The target is LYR motif-containing protein 5.

Target sequence: MAGNMRPQVIQLYKTLLHLGKDYPKGYDYFRGKLKAAFLKNKDVRDEKEIELLLGRGQYIVKELEALYMLKKYRTLKRRYYPN

Starting minibinder: EEKLIEKITIGDSEYTLEVIVNKKTLTITLYEDGKKIFEKTYENKSKKKNKEFSKEEIADKVLKAAGIGFFELSISGIQPFGLTELVLKFLLSQ

Structure prediction before any mutation:
Amino acid sequence: MAGNMRPQVIQLYKTLLHLGKDYPKGYDYFRGKLKAAFLKNKDVRDEKEIELLLGRGQYIVKELEALYMLKKYRTLKRRYYPN
Amino acid sequence: EEKLIEKITIGDSEYTLEVIVNKKTLTITLYEDGKKIFEKTYENKSKKKNKEFSKEEIADKVLKAAGIGFFELSISGIQPFGLTELVLKFLLSQ
Repeated sequence: MAGNMRPQVIQLYKTLLHLGKDYPKGYDYFRGKLKAAFLKNKDVRDEKEIELLLGRGQYIVKELEALYMLKKYRTLKRRYYPN
Repeated sequence: EEKLIEKITIGDSEYTLEVIVNKKTLTITLYEDGKKIFEKTYENKSKKKNKEFSKEEIADKVLKAAGIGFFELSISGIQPFGLTELVLKFLLSQ
């Protein structure tokens, strides 16, 4: 990744690692796939391409958070409002 | 055998969530414009005779498969827009 965006790339990686702790196939699996994806793109230098990749990464964060919140909501609903 | 389908259109793409359930298996499939882009099958691990997947179990497995599929597709370069909305539609139909 280009040096101008290194802090953003590092922060995205850390955020995704944190989200991987709740991944259904396990943290080790998630971390391995995530590391491979970041290594695949490590030599990308074009600023616009890096911005696109960062945007895609932020979308992944938001969608994983939404799916995790849906799971949490269903668990709470069953506990407090059983049908 | 029961087949449950939810569809959504995002931009020019149509996404379909298909859930097929029988006594032995629960299969969750995501299509993009008719093309299968993700599939996950769960086996019924109940040892009781004729025990079927419950509605709650089906919903839980659909959420689990969505999380797996979303991440795997996304890191491979396929962005399954609308997957969360499809899952919501499925859950609300239960």

The structures and the changes in binding described here are all computer predictions, not laboratory measurements.

The first round makes two swaps in the binder, E72K+F81Y, and the predicted outcome for binding is a decline. Binder Glu72, on helix 1, forms a salt bridge with target Lys25 and a hydrogen bond with target Tyr29, while the binder's loop residue Phe81 rests on target Tyr59. The variant cannot be placed reliably, but a lysine facing another lysine is a plausible source of repulsion. The starting design remains the template on which swaps are made.

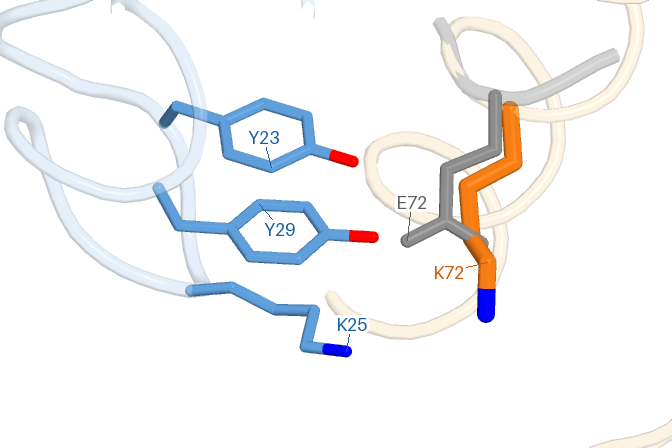
E72K near target Tyr23, Lys25 and Tyr29, with the old side chain gray, the new one orange and the target's residues blue. Only one of the repeated predictions is pictured each time, with dashes for its possible hydrogen bonds; the text follows the consensus of the predictions, so the two can differ.

Consider E72W+L91D, which tends to worsen predicted binding. Tryptophan cannot replace the charge that binder Glu72 offers target Lys25. On helix 2, binder Leu91 lies against target Arg74; an aspartate might pair with that arginine, but the modelled complex is too uncertain to show whether it does.

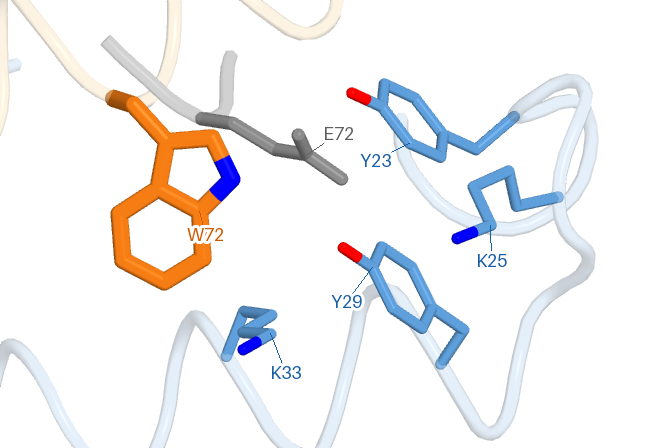
E72W beside target Tyr23, Lys25, Tyr29 and Lys33.

For the F70H+L83I variant, the computed strength of binding grows. Binder Phe70, on helix 1, sits against target Tyr59, Ile60, Glu63 and Leu64, and histidine keeps all but Leu64. Its polar ring may be a better neighbor for the glutamate. On helix 2, binder Ile83 grazes target Glu63, where leucine had no lasting contact. Backbone hydrogen bonds also appear between binder Pro80 and target Tyr59, and between binder Thr84 and target Glu63. Either swap could be responsible, and both enter the template.

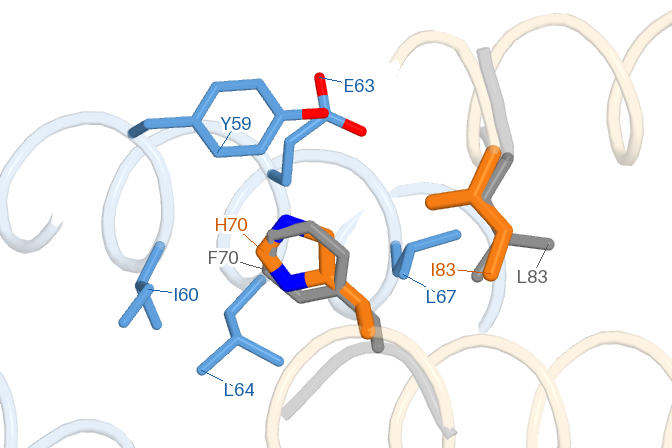
F70H+L83I with target Tyr59, Ile60, Glu63, Leu64 and Leu67.

With A66P+I68L, predicted affinity relative to the template falls sharply. Binder Ala66 touches target Leu67, and binder Ile68 lies along the target's Tyr23, Pro24 and Lys25 loop, with a backbone hydrogen bond to the tyrosine. There is no trustworthy placement of the variant. Proline probably disturbs helix 1, since it lacks the amide hydrogen a helix uses, though the leucine may contribute too.

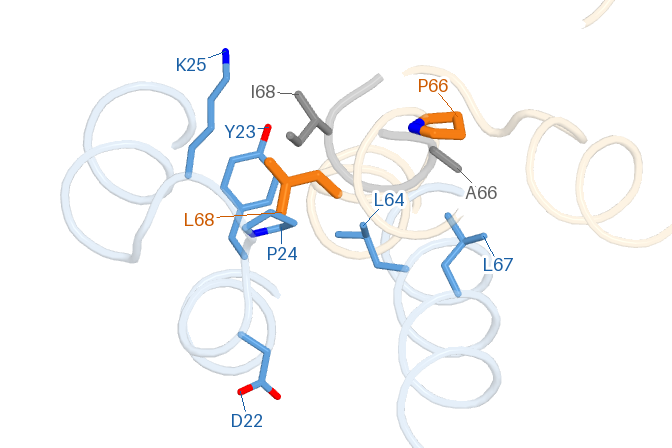
A66P+I68L laid onto the template's pose, with target Asp22, Tyr23, Pro24, Lys25, Leu64 and Leu67.

The next change is L63Y+F81R, and the result is a decline in modelled binding. On helix 1, binder Leu63 nestles against target Leu70, Lys71 and Arg74, where a tyrosine may be too bulky. Arginine at binder position 81 removes the aromatic ring that meets target Tyr59. Either could matter, but the variant's position on the target is unresolved.

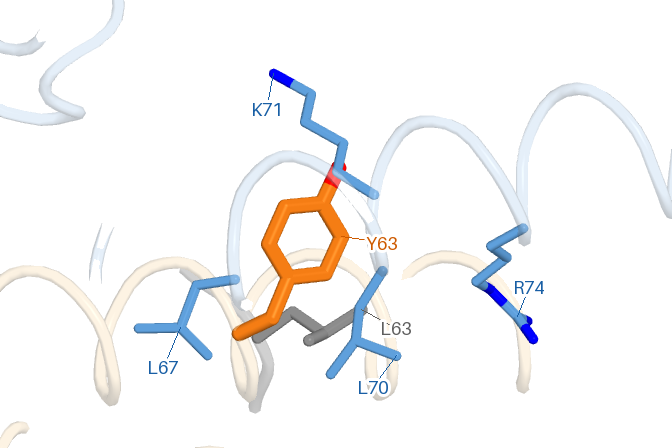
L63Y among target Leu67, Leu70, Lys71 and Arg74.

Take A66L+I68V, which is predicted to weaken binding greatly. Leucine adds bulk where binder Ala66 meets target Leu67, and valine shortens the side chain lying on the target's Tyr23 to Lys25 loop. Crowding and lost packing are both reasonable guesses, with no dependable structure to decide between them. These two binder positions have again changed together, so neither can be singled out.

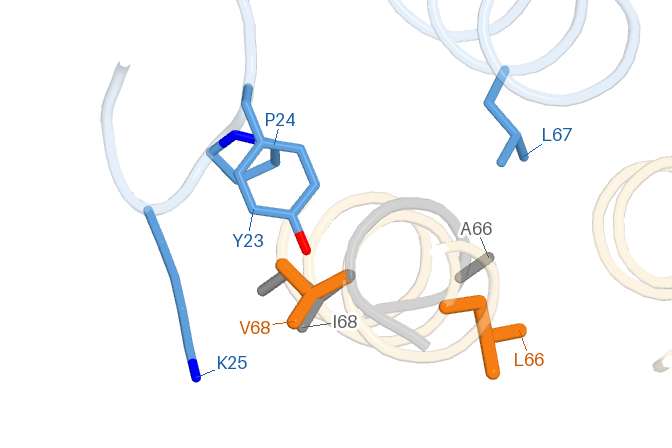
A66L+I68V with target Tyr23, Pro24, Lys25 and Leu67.

For G67I, the predicted strength of binding grows a great deal. Binder Gly67, on helix 1, only brushes target Tyr23, Leu64 and Leu67. Isoleucine packs against target Tyr23, Pro24, Leu67 and Tyr68, spanning the loop and a helix. It most likely fills a hydrophobic hollow that glycine leaves empty, and may steady the binder's helix as well.

Elsewhere, binder Glu72 settles against target Tyr29 and binder Gln79 against target Tyr59. The backbone hydrogen bond to that Tyr59 passes from binder Pro80 to Gly82, and binder Thr84 leaves target Leu67. Ile67 joins the template.

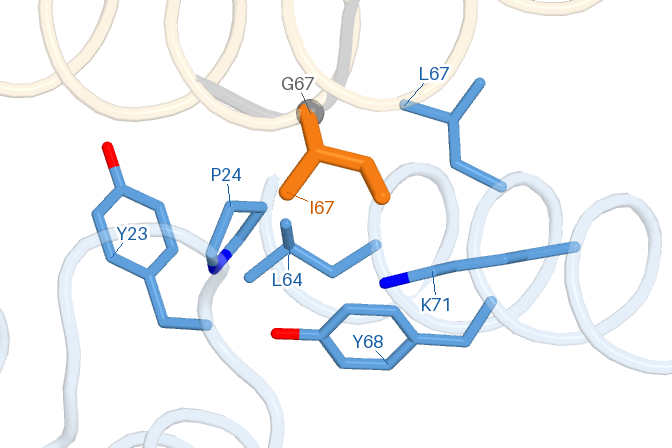
G67I among target Tyr23, Pro24, Leu64, Leu67, Tyr68 and Lys71.

For the I68T+T84W variant, computed affinity stays about level with the template. Binder Thr68, branched like isoleucine, retains the contacts with the target loop. On helix 2, binder Trp84 gives up threonine's side-chain hydrogen bond to target Glu63, keeps the backbone one, and reaches target Leu67 as well as Ala66. Added packing may offset the lost polar contact. Neither swap is kept.

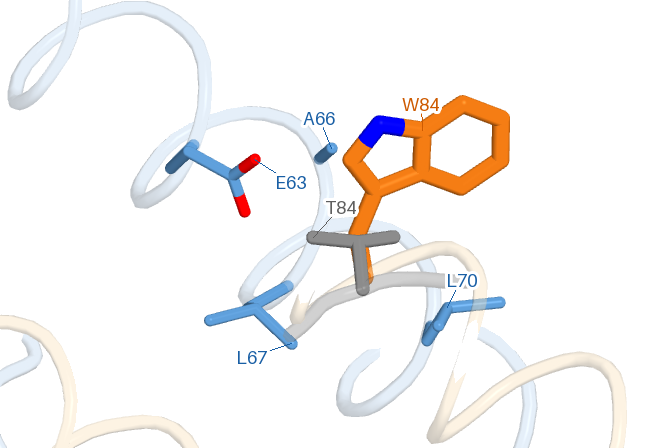
T84W beside target Glu63, Ala66, Leu67 and Leu70.

The binder next receives F71V+F81L, and predicted binding declines. Binder Phe71 extends from helix 1 into a pocket lined by target Tyr23, Phe30, Lys33 and Leu34. Valine picks up target Leu64 but no longer reaches Lys33 or Leu34, suggesting an underfilled pocket. Binder Leu81 still meets target Tyr59, which points toward position 71 without proving it responsible.

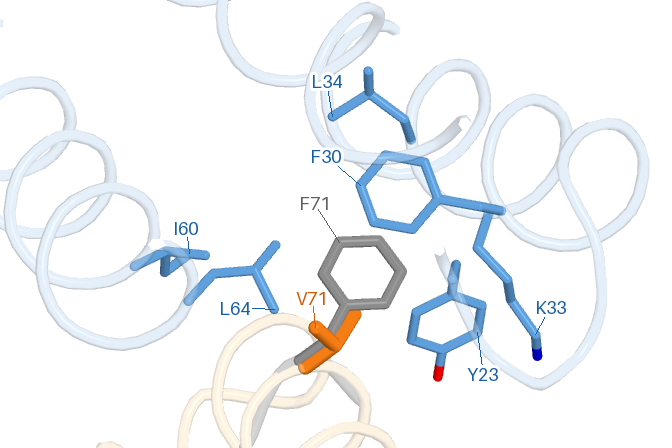
F71V with target Tyr23, Phe30, Lys33, Leu34, Ile60 and Leu64.

Consider L63I+K64D, both on helix 1, which tends to improve modelled binding. Binder Lys64 simply leans on target Pro24; aspartate keeps that contact and adds a salt bridge to target Lys71. Trading a positive charge for a negative one beside this basic stretch is an appealing explanation, although the swap is not tested alone. Binder Ile63 holds target Leu70 and Lys71 but loses Arg74, as does binder Leu91. Binder Gln79 gains packing on target Arg56 and a hydrogen bond to its backbone. Both swaps go into the template.

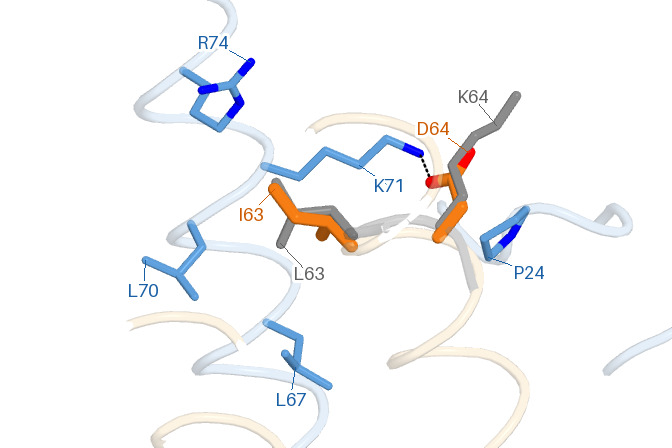
L63I+K64D with target Pro24, Leu67, Leu70, Lys71 and Arg74.

For E56N, the predicted strength of binding persists. Binder Glu56, on helix 1, forms salt bridges with target Arg74 and Arg78, whereas asparagine offers only a hydrogen bond to Arg74. The loss may be cheap because binder Asp60 pairs with the same arginines. The template keeps its glutamate.

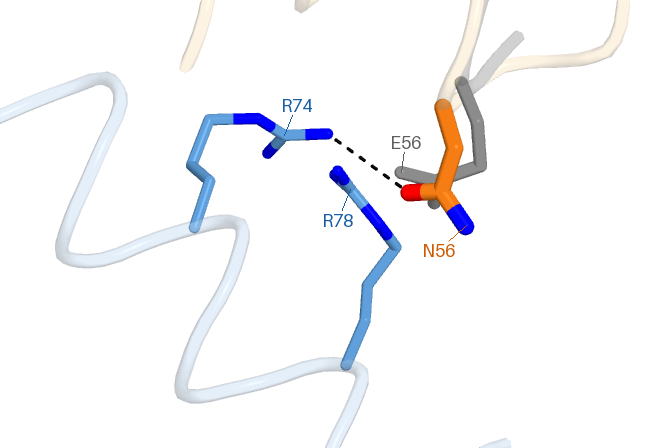
E56N beside target Arg74 and Arg78.

With F71L+S74H, expected affinity falls far below the template's. Binder Leu71 touches target Tyr23 and Phe30 but, like valine, misses Lys33 and Leu34. A turn along helix 1, binder Ser74 contacts target Ile60, and histidine extends to target Tyr59 too. Meanwhile binder Ile75 comes away from target Ala37. A poorly filled pocket, a bulky histidine propping the surfaces apart, or both could account for this.

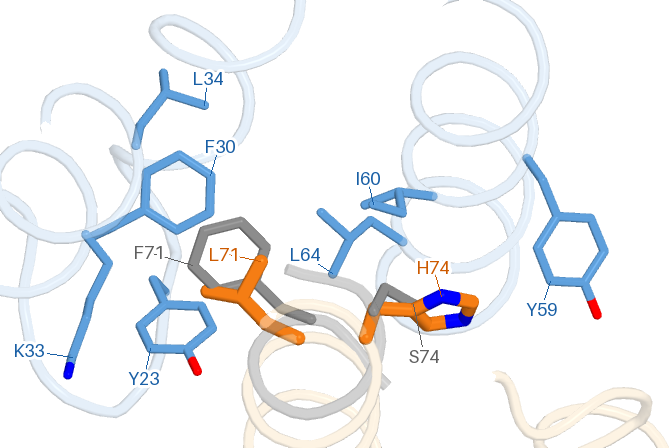
F71L+S74H with target Tyr23, Phe30, Lys33, Leu34, Tyr59, Ile60 and Leu64.

Another round brings E56N+Q79F, and the predicted outcome is essentially no change. Binder Asn56 again trades salt bridges for a hydrogen bond to target Arg74. In the binder's loop, Phe79 lies against target Arg56 and Tyr59 as glutamine does, but cannot hydrogen bond to the arginine's backbone. The packing seems sufficient, and the template stands.

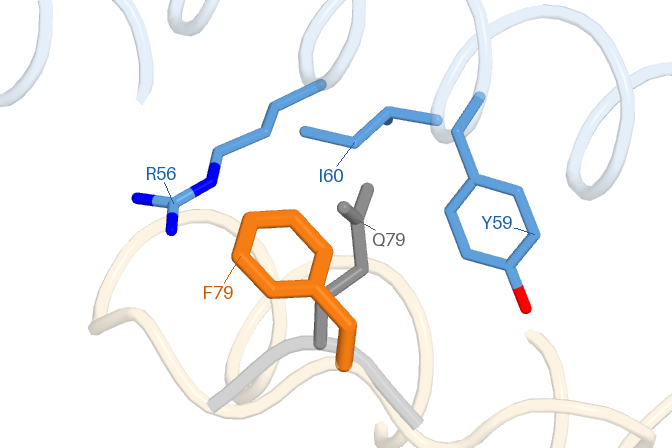
Q79F in the paired variant, with target Arg56, Tyr59 and Ile60.

Now take Q79F alone, which tends to leave computed binding where it is. The ring again covers target Arg56 and Tyr59 without glutamine's hydrogen bond. Binder His70 gains a hydrogen bond to the backbone of target Ile60, while binder Gly82 loses its bond to target Tyr59. The previous round therefore looks like two neutral swaps rather than opposing effects. Gln79 stays in the template.

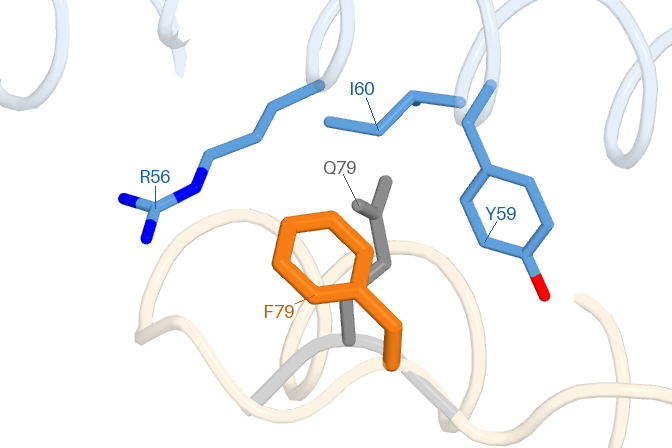
Q79F alone, with target Arg56, Tyr59 and Ile60.

For the D64L+F71I variant, the modelled strength of binding shrinks markedly. Binder Leu64 touches target Pro24 and Lys71 but has no charge for the salt bridge. Binder Ile71 behaves like valine, meeting target Tyr23, Phe30 and Leu64 while missing Lys33 and Leu34. Its neighbor Glu72 loses hydrogen bonds to target Tyr23 and Tyr29. Both charge pairing and pocket filling appear to suffer.

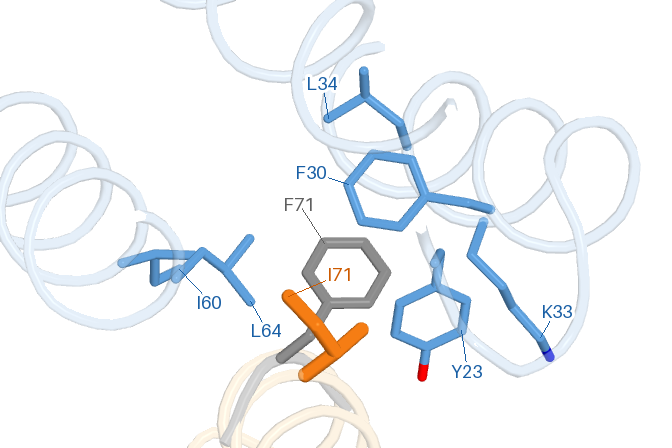
F71I among target Tyr23, Phe30, Lys33, Leu34, Ile60 and Leu64.

For I63V+D64P, predicted affinity drops steeply against the template. Binder Val63 preserves the contacts with target Leu70 and Lys71, so suspicion falls more on binder Pro64, which forfeits the salt bridge to that lysine and probably strains helix 1. Binder Glu56 also loses its salt bridge to target Arg78.

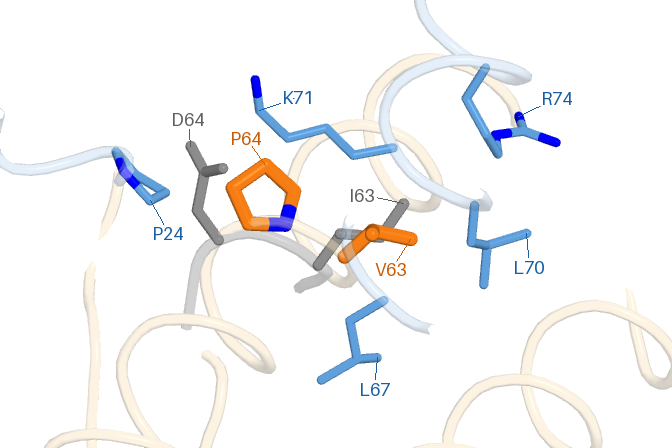
I63V+D64P with target Pro24, Leu67, Leu70, Lys71 and Arg74.

The swaps I63A+Q79I come next, and the computed result is a decline in binding. Binder Ala63 still touches target Lys71 but falls short of Leu70. Binder Ile79 keeps the packing on target Arg56 and Tyr59 without the hydrogen bond. Since phenylalanine sheds that bond harmlessly, the alanine is the likelier cause, though isoleucine could unsettle the loop: nearby binder Gly82 and Thr84 lose backbone hydrogen bonds to the target.

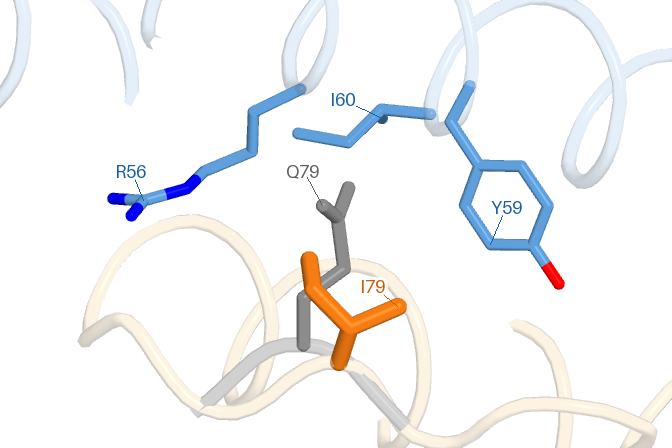
Q79I beside target Arg56, Tyr59 and Ile60.

Consider S13K, which leaves predicted binding about the same. This position is on the binder's second strand, and neither serine nor lysine makes a persistent contact with the target, so the added charge presumably has little to act on. The swap is not carried forward.

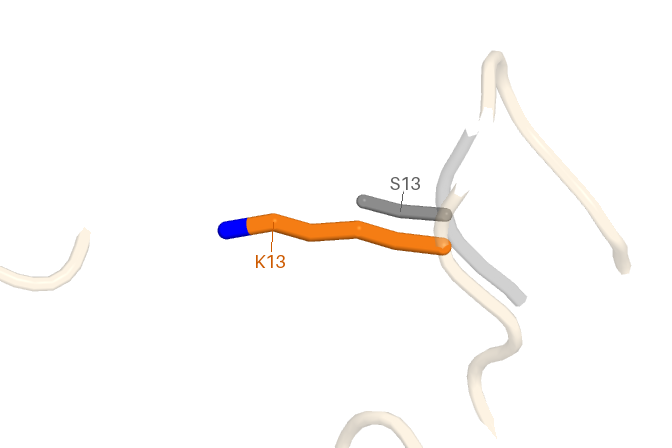
S13K, with no target residue close enough to be drawn.

For E56Q+F71M, the expected strength of binding shrinks substantially. Binder Gln56 replaces the salt bridges with a hydrogen bond to target Arg74, much as the tolerated asparagine does. Binder Met71 reaches target Tyr23, Phe30 and Leu34 but not Lys33, while binder Ile68 loses its packing on target Tyr23 and binder Glu72 its hydrogen bond to it. A flexible chain seems a poor substitute for a flat ring here, although the methionine is not tested by itself.

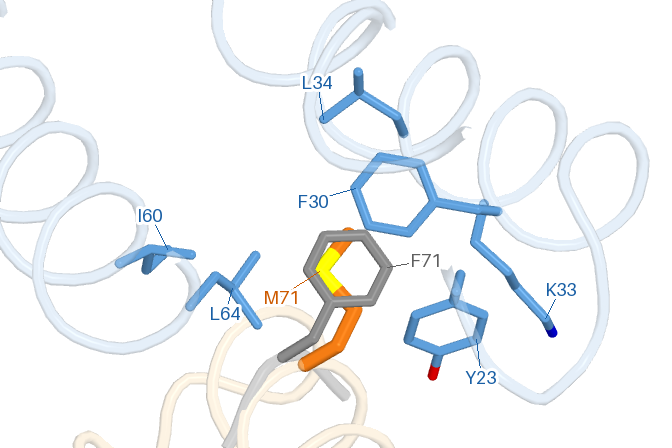
F71M with target Tyr23, Phe30, Lys33, Leu34, Ile60 and Leu64.

The best design overall is the template from round ten, carrying L63I+K64D+G67I+F70H+L83I. It is predicted to bind far better than the starting design, and its interface is modelled with confidence.

Final sequence: EEKLIEKITIGDSEYTLEVIVNKKTLTITLYEDGKKIFEKTYENKSKKKNKEFSKEEIADKVIDAAIIGHFELSISGIQPFGITELVLKFLLSQ

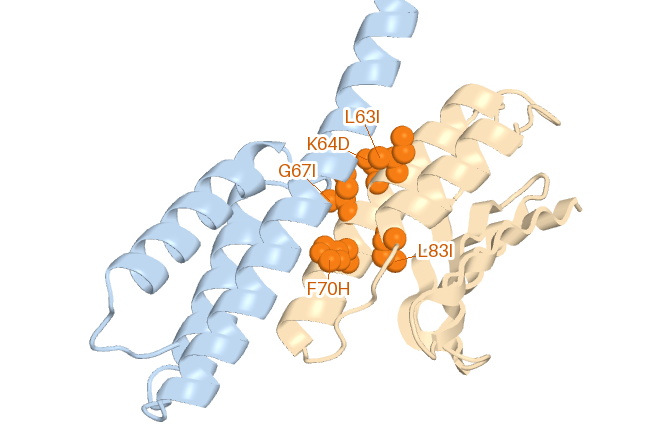
The whole final complex, with the target pale blue, the binder pale orange and the side chains that differ from the start as orange spheres.

The predictions favor a binder whose helix 1 presents a well-fitted hydrophobic center. The clearest evidence is for isoleucine at binder position 67, between the target's Tyr23 and Pro24 on one side and Leu67 and Tyr68 on the other. Phenylalanine is favored at binder position 71, where it reaches target Lys33 and Leu34; every variant lacking it fares worse, though each carries a second swap. Around these, the binder does best with isoleucine or leucine at 63, a branched isoleucine or threonine at 68, and its small Ala66 and Ser74 left in place.

Around that center, the predictions favor acids facing the target's bases: binder Asp64 for target Lys71, binder Glu72 for target Lys25, and binder Asp60, never varied, for target Arg74 and Arg78. Binder His70 and Ile83 are favored as a pair near target Glu63, with binder Phe81 retained against target Tyr59, while binder positions 13, 56, 79 and 84 allow some latitude. The changes to avoid, all inferred from paired swaps, are proline in helix 1, a nonaromatic residue at 71, and loss of the negative charge at 64 or 72.